# Mutating a nanobody against a phosphotransferase

The target is a phosphotransferase, or possibly one domain of it.

Target sequence: MFVITGIQASGKSTVAQLLAERLPRSVHVRGDGFRRMVVNGRADMTPTPSPEALDQLRLRHRLTATVSEGYTRAGFTVVAQDVILGEHLAEMVAMIKTRPLSVVVLAPRPEVVAEREAARGKNAYDAWAIQQLDHILRRQTPRIGLWLDTSDQTPAETVEDILAHAHSEP

Starting nanobody (numbered sequentially along the chain, as is the target): QVQLQESGGGLVQAGGSLRLSCAASGNIRRTAVMGWYRQAPGKEREFVAAINDDGNTGYADSVKGRFTISRDNAKNTVYLQMNSLKPEDTAVYYCASFLNGYWGQGTQVTVSS

The predicted pose of the binder on its target:
């Protein structure tokens, strides 16, 4: 099983999809899909989230773990992808019973993330907010798994590094 | 858990100054980015200023040049120096940590004309 995380616009969804396409029996579990399933009462994450937004984020991570266990029992390799920052990464890893487990943190330089976000025309986070999310990722997130600076990589090159690391683990 | 304790609010005349403090305790790893928000009666809570543990700062346009955020990492305390106060700065000021959504109790700032 793989867990792909990073800040918004770090390329998580593209990398997770391409990684899953390289596997013989695979599922791409998108954490944002569970968020979008909430029809009424959805509370989205912000830099200073409400208690309800944090509860829904933890619920989304728990649902990801549960769904991933179901597909694993059915003989699929799961690639789970979401925004999992700070202690939420350790909490997510603790929920997952599947082994082997490869955790991947996409950590491109924050200026590259800001350029990608601006090019997409998104205004959810400005350049300063992106820098603070990157700072939180690097300062508050436990050093679990493979941390990749993807600033100068294609998604395909990132997938090759992920596969090479998973093969070489003890 | 993080506990945030605010102090330094009060009544001040327009053009005056106040200094707010926010002392953080508990799991200080969750305080890499700290900030101040404010809420006036009948309005939504709005961003004022933030600082990370490297001293990088950001300000709302309405307070640039008048407010200064600073941080003492040894004391786990964040400060908001508020100068040239205006009646429109009247609000409850809240300290917050980013990501984990910890908030202080709020401290009242009242600016009289």
């Amino acid at each position: 099983m793989f867990v792909i995380t990073g800040i918004q616009a770090s390329g998580k969804s593209t990398v997770a999809q391409l990684l899953a396409e390289r596997l013989p029996r695979s599922v791409h579990v998108r954490g944002d899909g569970f968020r979008r399933m909430v029809v009424n009462g959805r509370a989205d994450m912000t830099p200073t989230p409400s208690p309800e937004a944090l509860d829904q984020l933890r619920l989304r991570h728990r649902l990801t773990a549960t769904v991933s266990e179901g597909y694993t029992r059915a003989g699929f390799t799961v690639v789970a992808q979401d925004v999992i920052l700070g202690e939420h990464l350790a909490e997510m890893v603790a929920m997952i019973k599947t082994r082997p487990l490869s955790v991947v943190v996409l950590a491109p330089r924050p200026e590259v993330v800001a350029e990608r976000e601006a090019a997409r025309g998104k205004n959810a986070y400005d350049a300063w907010a992106i820098q603070q999310l990157d700072h939180i990722l690097r300062r508050q997130t436990p050093r679990i798994g493979l941390w990749l600076d993807t600033s100068d990589q294609t998604p395909a090159e990132t997938v090759e590094d992920i596969l090479a690391h998973a093969h070489s683990e003890p | 858990q993080v506990q945030l304790q605010e102090s330094g609010g009060g009544l001040v005349q327009a053009g005056g100054s106040l200094r707010l403090s926010c002392a953080a305790s508990g799991n200080i790893r969750r305080t890499a980015v700290m900030g101040w928000y404010r809420q006036a009666p009948g309005k939504e809570r709005e961003f004022v200023a933030a600082i990370n543990d490297d001293g990088n700062t950001g300000y709302a346009d309405s307070v640039k040049g008048r407010f200064t955020i600073s941080r003492d990492n040894a004391k786990n305390t964040v400060y908001l120096q508020m100068n040239s106060l205006k009646p429109e700065d009247t609000a409850v000021y809240y300290c917050a940590s980013f990501l984990n959504g910890y908030w202080g109790q709020g401290t009242q700032v009242t600016v009289s004309s």

All structures here are computed models, and the binding outcomes drawn from them are predictions, not measurements.

Step 1. The first mutation is V33N, in the binder's CDR1, where Val33 packs against target Gln132 and Ile136. The short version for V33N: likely much worse binding. No reliable pose emerges, and the starting sequence remains the working design. Burying a polar amide against isoleucine probably costs hydration without supplying a hydrogen-bond partner.

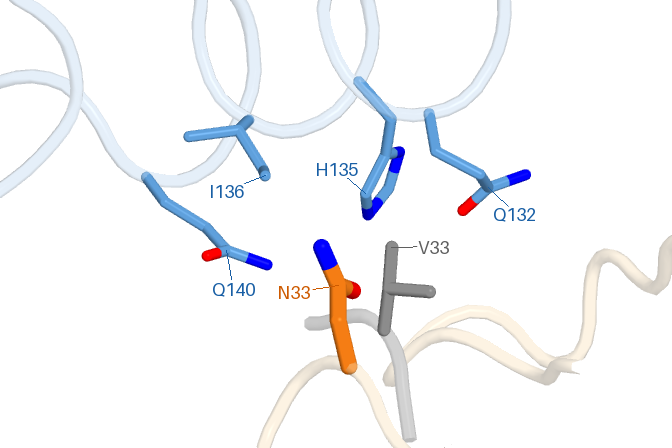
V33N near target Gln132, His135, Ile136 and Gln140, with the old side chain gray, the new one orange and target residues blue. Dashes in these pictures mark polar contacts in a single prediction; some don't hold up in repeat predictions, and the text doesn't count them.

Step 2. R30L+A32S changes CDR1, where Arg30 forms a salt bridge with target Glu87, and Ala32 touches target Gln140 and hydrogen-bonds to it through the backbone. With this pair, the modeled association seems to improve, and both mutations enter the working design. Leu30 only grazes Glu87 and Gln140, while Ser32 hydrogen-bonds to Gln140 and packs against target Arg139. A small hydroxyl may suit these polar neighbors, and the salt bridge appears dispensable, but neither mutation can be credited alone.

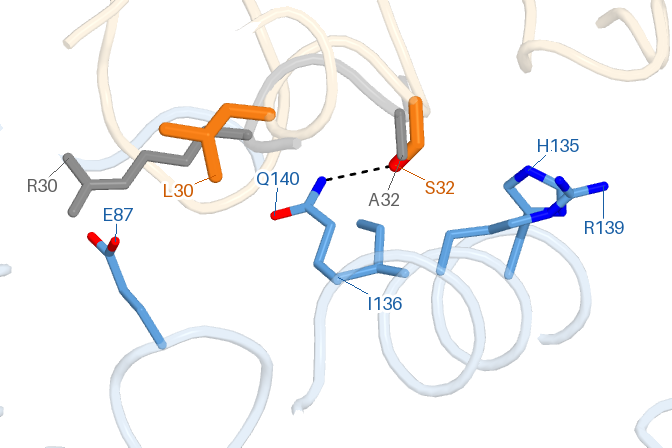
R30L+A32S near target Glu87, His135, Ile136, Arg139 and Gln140.

Step 3. N52L replaces a CDR2 asparagine that hydrogen-bonds to target Gln132 and rests on His135. Per the model, N52L probably enhances recognition of the target, so it is kept. Leu52 packs against target Trp128, Gln131 and His135, and binder Val33, Phe98 and Arg29 gain contacts. Binder Asp54 loses its salt bridge to target Arg139, and Asn56 its hydrogen bonds to Trp128 and Gln132. Nonpolar coverage of this helix face apparently outweighs those polar losses.

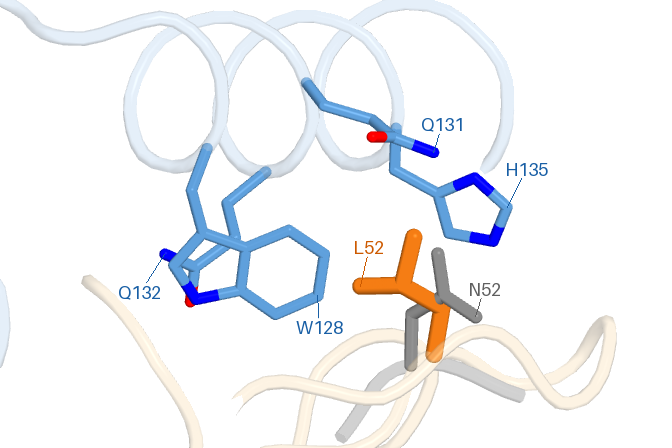
N52L near target Trp128, Gln131, Gln132 and His135.

Step 4. D54G removes a CDR2 side chain that packs on target His135. The prediction for D54G: likely worse binding, so Asp54 stays. Glycine hardly reaches the histidine, and its flexibility may also loosen the loop.

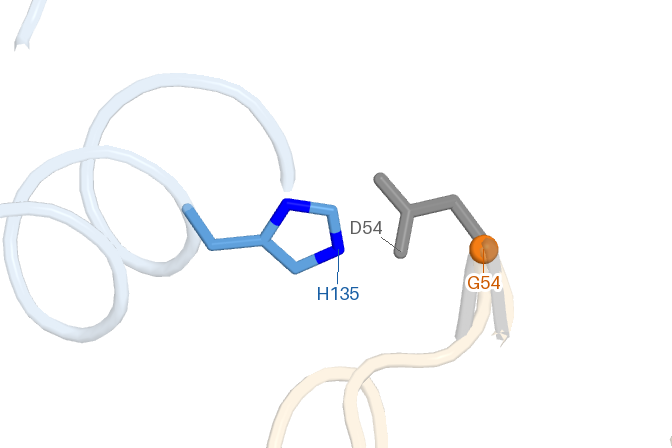
D54G beside target His135.

Step 5. S32R+F98L alters CDR1 and CDR3. Ser32 contacts target Arg139 and Gln140, while Phe98 packs against target Pro47, Gln132, Leu133 and Ile136. With both mutations, the predicted association seems to deteriorate sharply, and neither is kept. The model cannot place the binder with confidence. Arginine could crowd and repel Arg139, and leucine could fit its site poorly, but the two effects cannot be separated.

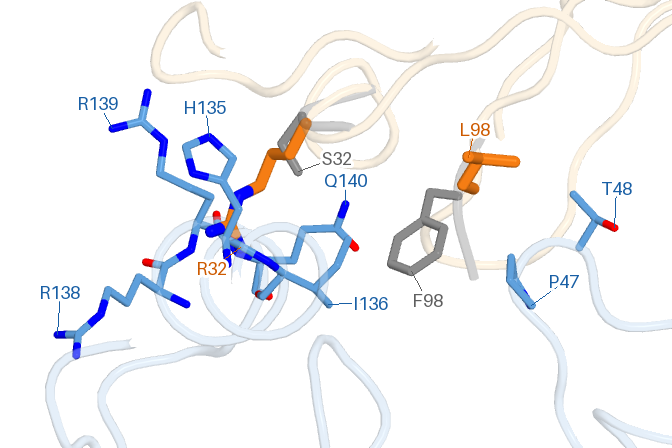
S32R+F98L laid onto the earlier pose, near target Pro47, Thr48, His135, Ile136 and Arg138 to Gln140.

Step 6. In D53G+G101S, CDR2's Asp53 starts with a hydrogen bond to target His135 and a salt bridge to Arg139, while CDR3's Gly101 just brushes target Pro49 and Leu54. Per the model, the pair probably impairs recognition severely, and it is dropped. No dependable pose results. Removing the carboxylate is a plausible cause, although serine might also disturb a loop shape that needs glycine.

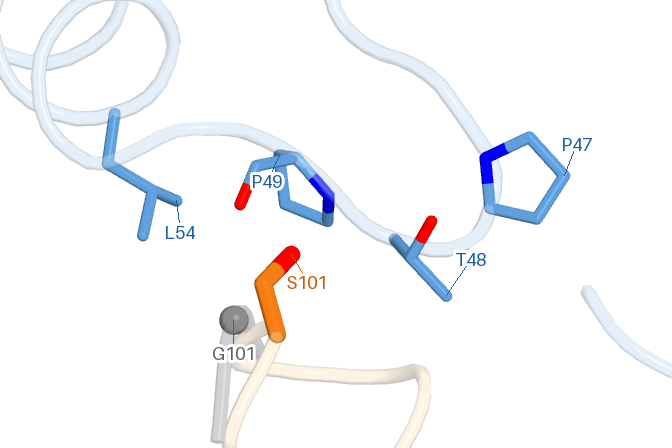
G101S laid onto the earlier pose, near target Pro47, Thr48, Pro49 and Leu54.

Step 7. D53E lengthens the same aspartate, the partner of target His135 and Arg139, by a methylene. The short version for D53E: likely much worse binding. The modeled pose is uncertain, and Asp53 stays. Because glutamate preserves the charge, the result suggests that the carboxylate must also sit at the right distance from the backbone.

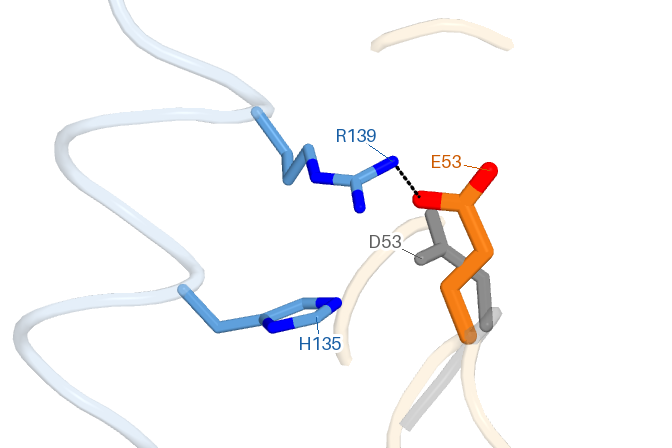
D53E beside target His135 and Arg139.

Step 8. L52N+F98M restores the original residue at binder position 52 and changes CDR3. Leu52 covers target Trp128, Gln131 and His135, and Phe98 touches Pro47, Gln132, Leu133 and Ile136. With this pair, the computed association seems to weaken, so the working design stands. Asn52 again bonds to Gln132 and rests on His135, while Met98 only skims Pro47 and Ile136. Binder Asp54 regains its salt bridge, and Thr57 and Leu99 recover contacts. Step 3 suggests that losing leucine contributes, leaving methionine's own effect unclear.

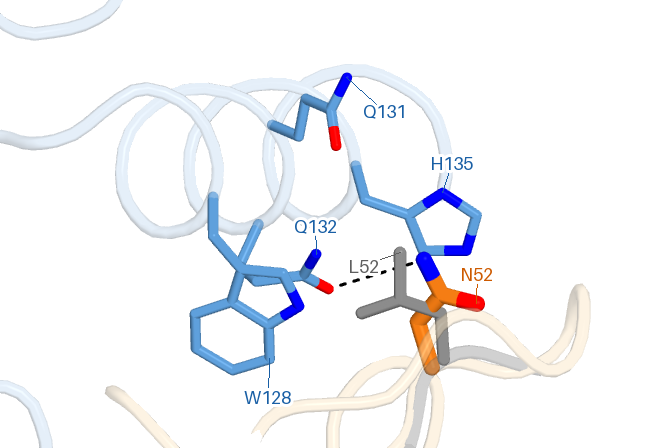
L52N near target Trp128, Gln131, Gln132 and His135.

Step 9. G58E adds an acidic side chain in CDR2, where Gly58 lies at the fringe of target Trp128. Per the model, G58E probably impairs recognition, and it is set aside. Glu58 packs on the tryptophan, while binder Phe98 loses contact with target Leu133. A carboxylate may pay for leaving water here without finding a positive partner.

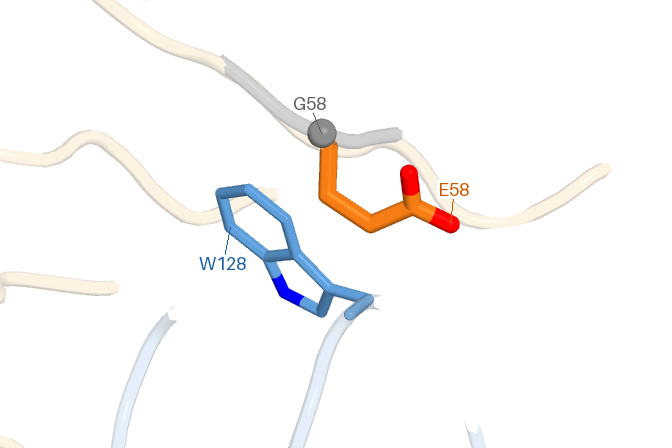
G58E beside target Trp128.

Step 10. L99T changes a CDR3 leucine that packs on target Pro47 and shares a backbone hydrogen bond with it. The prediction for L99T: likely far worse binding, so Leu99 stays. Thr99 leaves Pro47, touches target Ile136 and hydrogen-bonds to His88 and Gln140, while binder Asn100 bonds to Glu87 and His88. Binder Phe98 also leaves Pro47, and Leu52 leaves Trp128. The new polar contacts seem a poor exchange for the lost packing and backbone pairing.

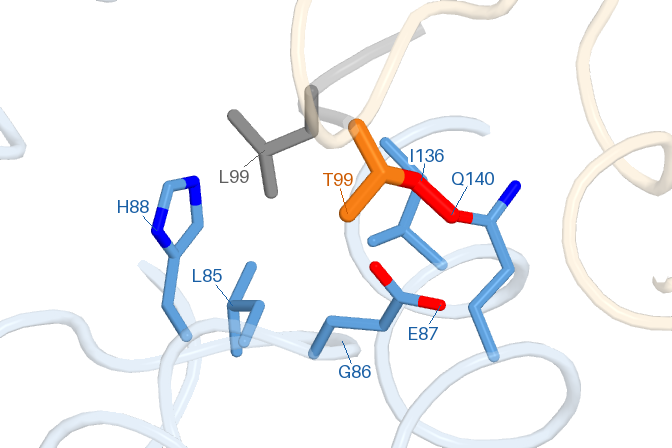
L99T, with the two binders superimposed, near target Leu85 to His88, Ile136 and Gln140.

Step 11. L52S puts a small polar residue in place of the CDR2 leucine lying across target Trp128, Gln131 and His135. With L52S, the modeled association seems to deteriorate greatly, and Leu52 is retained. No convincing complex forms. Like the comparison with asparagine, this suggests that the position benefits from nonpolar bulk.

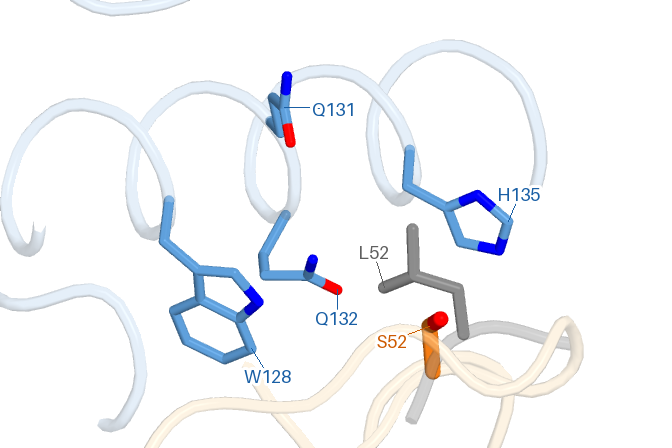
L52S near target Trp128, Gln131, Gln132 and His135.

Step 12. L99F introduces an aromatic ring where the binder's Leu99 packs and pairs backbones with target Pro47. Per the model, L99F probably enhances recognition, and it joins the working design. Phe99 keeps the backbone bond and reaches target Met45, Leu85, His88 and Ile136. Binder Phe98 trades Leu133 and Ile136 for Thr48, and Arg29 loses its bond to Gln140. The ring plausibly fills this largely hydrophobic site better than leucine or threonine.

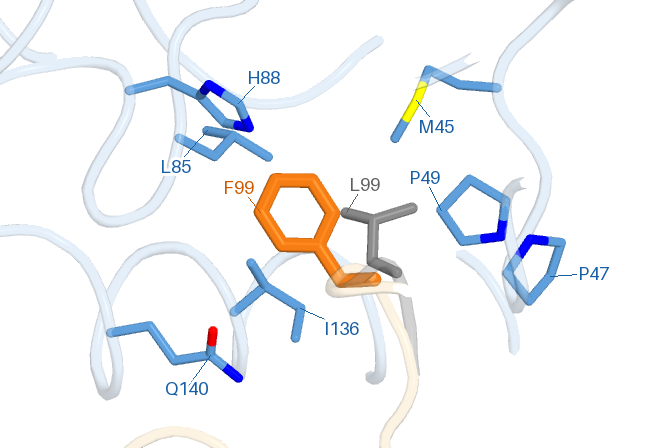
L99F near target Met45, Pro47, Pro49, Leu85, His88, Ile136 and Gln140.

Step 13. A96R places a long, charged side chain at the base of CDR3, where Ala96 makes only slight contact with target Thr48. The short version for A96R: likely much worse binding, and Ala96 stays. The binder adopts a different pose, with Arg96 forming salt bridges to target Glu87 and Glu91. Arginine may not fit the original arrangement, and the new charge pairs apparently fail to compensate.

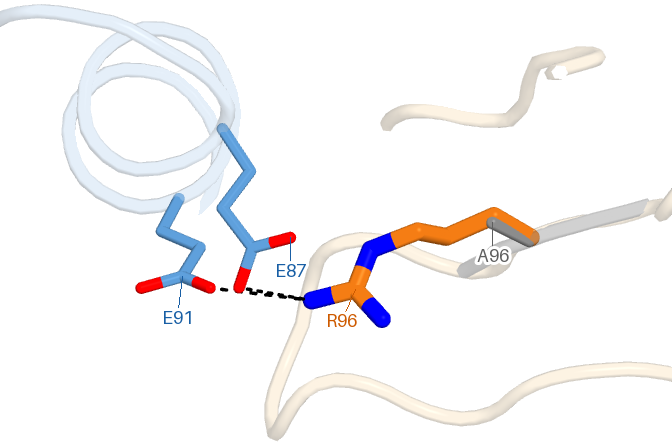
A96R, with the two binders superimposed, near target Glu87 and Glu91.

Step 14. V33P+F98R replaces CDR1's Val33, now against target His135 and Ile136, and CDR3's Phe98, against Pro47, Thr48 and Gln132. With these mutations, the predicted association seems to decline steeply, and both are discarded. The model settles on no trustworthy pose. Proline could distort the backbone and arginine could bury an unpaired charge, and either or both may be responsible.

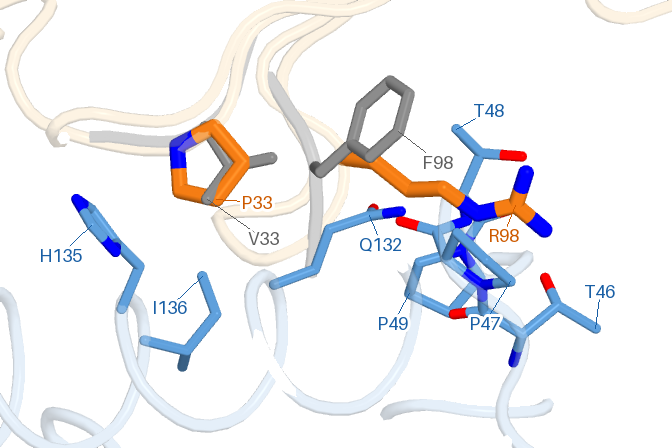
V33P+F98R laid onto the earlier pose, near target Thr46 to Pro49, Gln132, His135 and Ile136.

Step 15. R29S+L30F alters the CDR1 edge, where Arg29 grazes target Arg139 and Gln140, and Leu30 grazes Gln140. Per the model, the pair probably impairs recognition badly, so the working design is unchanged. The binder's placement becomes uncertain. Such light contacts do not explain so large an effect, though a change in loop shape might.

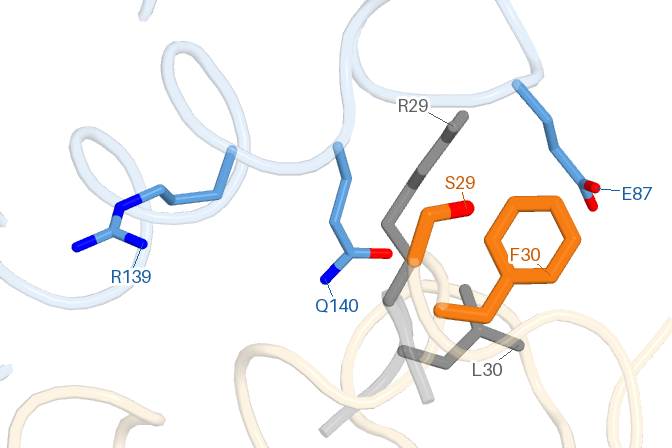
R29S+L30F near target Glu87, Arg139 and Gln140.

Step 16. F99H swaps rings in CDR3, where Phe99 packs against target Met45, Leu85, His88 and Ile136 and bonds to the Pro47 backbone. The prediction for F99H: likely far worse binding, and Phe99 remains. His99 retains only the Ile136 contact, and binder Asp53 no longer packs on target Arg139. Aromaticity alone seems insufficient, as the smaller, polar imidazole fares poorly, just as threonine does.

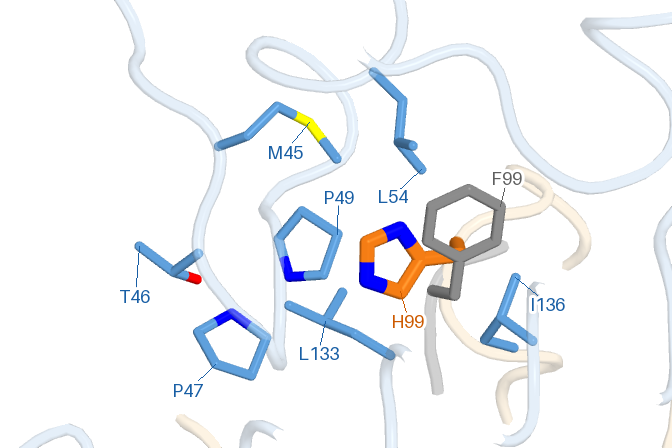
F99H near target Met45, Thr46, Pro47, Pro49, Leu54, Leu133 and Ile136.

Step 17. F98M, now on its own, replaces the CDR3 ring touching target Pro47, Thr48 and Gln132. With F98M, the computed association seems to improve, and the mutation is adopted. Met98 only lightly touches Pro47, Gln132 and Ile136, but binder Phe99 shifts from Met45, Leu85 and His88 toward Thr46, Pro47 and Gln132. Flexible methionine may give the neighboring ring room to settle. In step 8 it came with Asn52 and Leu99, which may explain the different outcome.

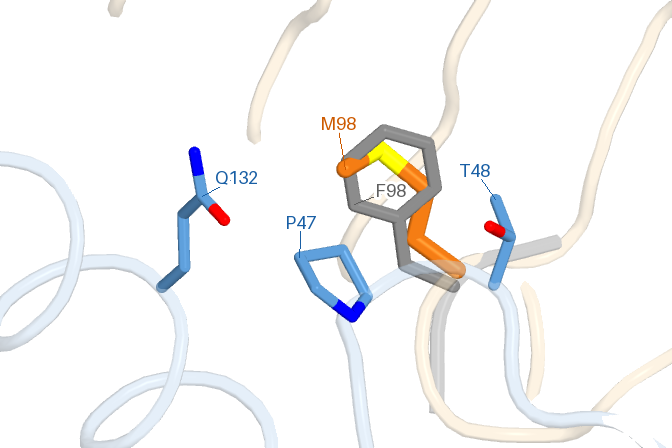
F98M near target Pro47, Thr48 and Gln132.

Step 18. D53W puts a bulky indole in CDR2, where Asp53 hydrogen-bonds to target His135 and both packs and pairs charges with Arg139. Per the model, D53W probably impairs recognition severely, so Asp53 is kept. No reliable pose is found. Together with glutamate, tryptophan points to a site that needs both a short side chain and a negative charge.

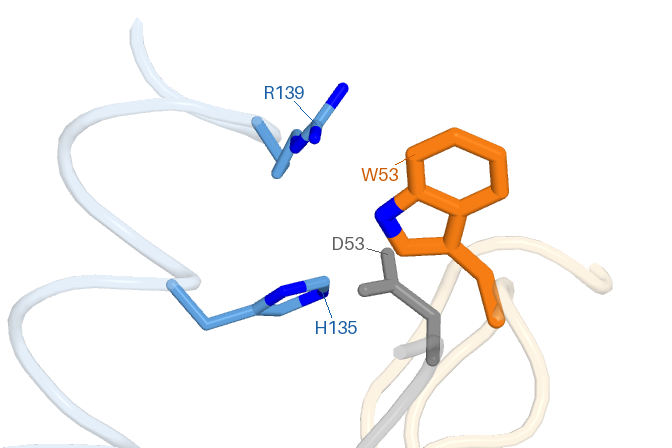
D53W beside target His135 and Arg139.

The best design overall carries R30L+A32S+N52L+F98M+L99F. It is predicted to bind far better than the starting nanobody, with a confidently modeled interface.

Final sequence: QVQLQESGGGLVQAGGSLRLSCAASGNIRLTSVMGWYRQAPGKEREFVAAILDDGNTGYADSVKGRFTISRDNAKNTVYLQMNSLKPEDTAVYYCASMFNGYWGQGTQVTVSS

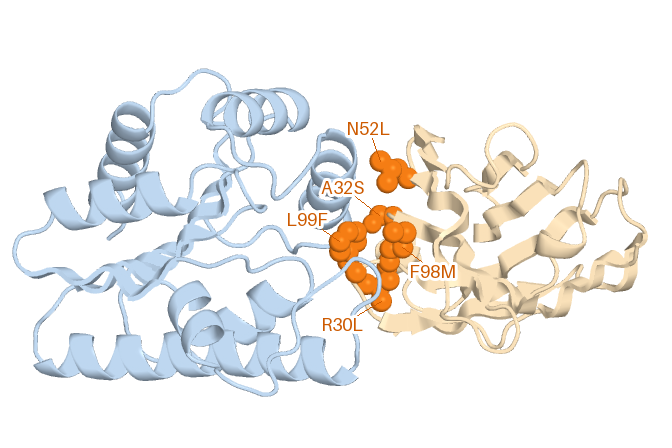
The final complex, with the target pale blue, the binder pale orange and side chains that differ from the start as orange spheres.

The predictions favor a binder that covers the target's helical surface from Trp128 to Gln140 and the loop around Pro47. Nonpolar side chains carry the center: leucine at binder position 52 across Trp128, Gln131, Gln132 and His135, valine at 33 against Gln132 and Ile136, and phenylalanine at 99 between the loop and Leu133 and Ile136. Phe99 also pairs backbones with Pro47 and is best accompanied by flexible methionine at 98. The binder's framework Tyr37 and Trp103 rest on target Thr48, though neither is varied here.

At the polar edge, the models favor aspartate at binder position 53 for target His135 and Arg139, and aspartate over glycine at 54 for His135. Binder Ser32, Asn100 and the Arg29 backbone hydrogen-bond to target Gln140, with serine supported only as part of a paired change.

The predictions argue against polar replacements at binder positions 33, 52 and 99, larger residues at 53, glutamate at 58 and arginine at 96. New hydrogen bonds or salt bridges are not expected to help when they displace the central packing.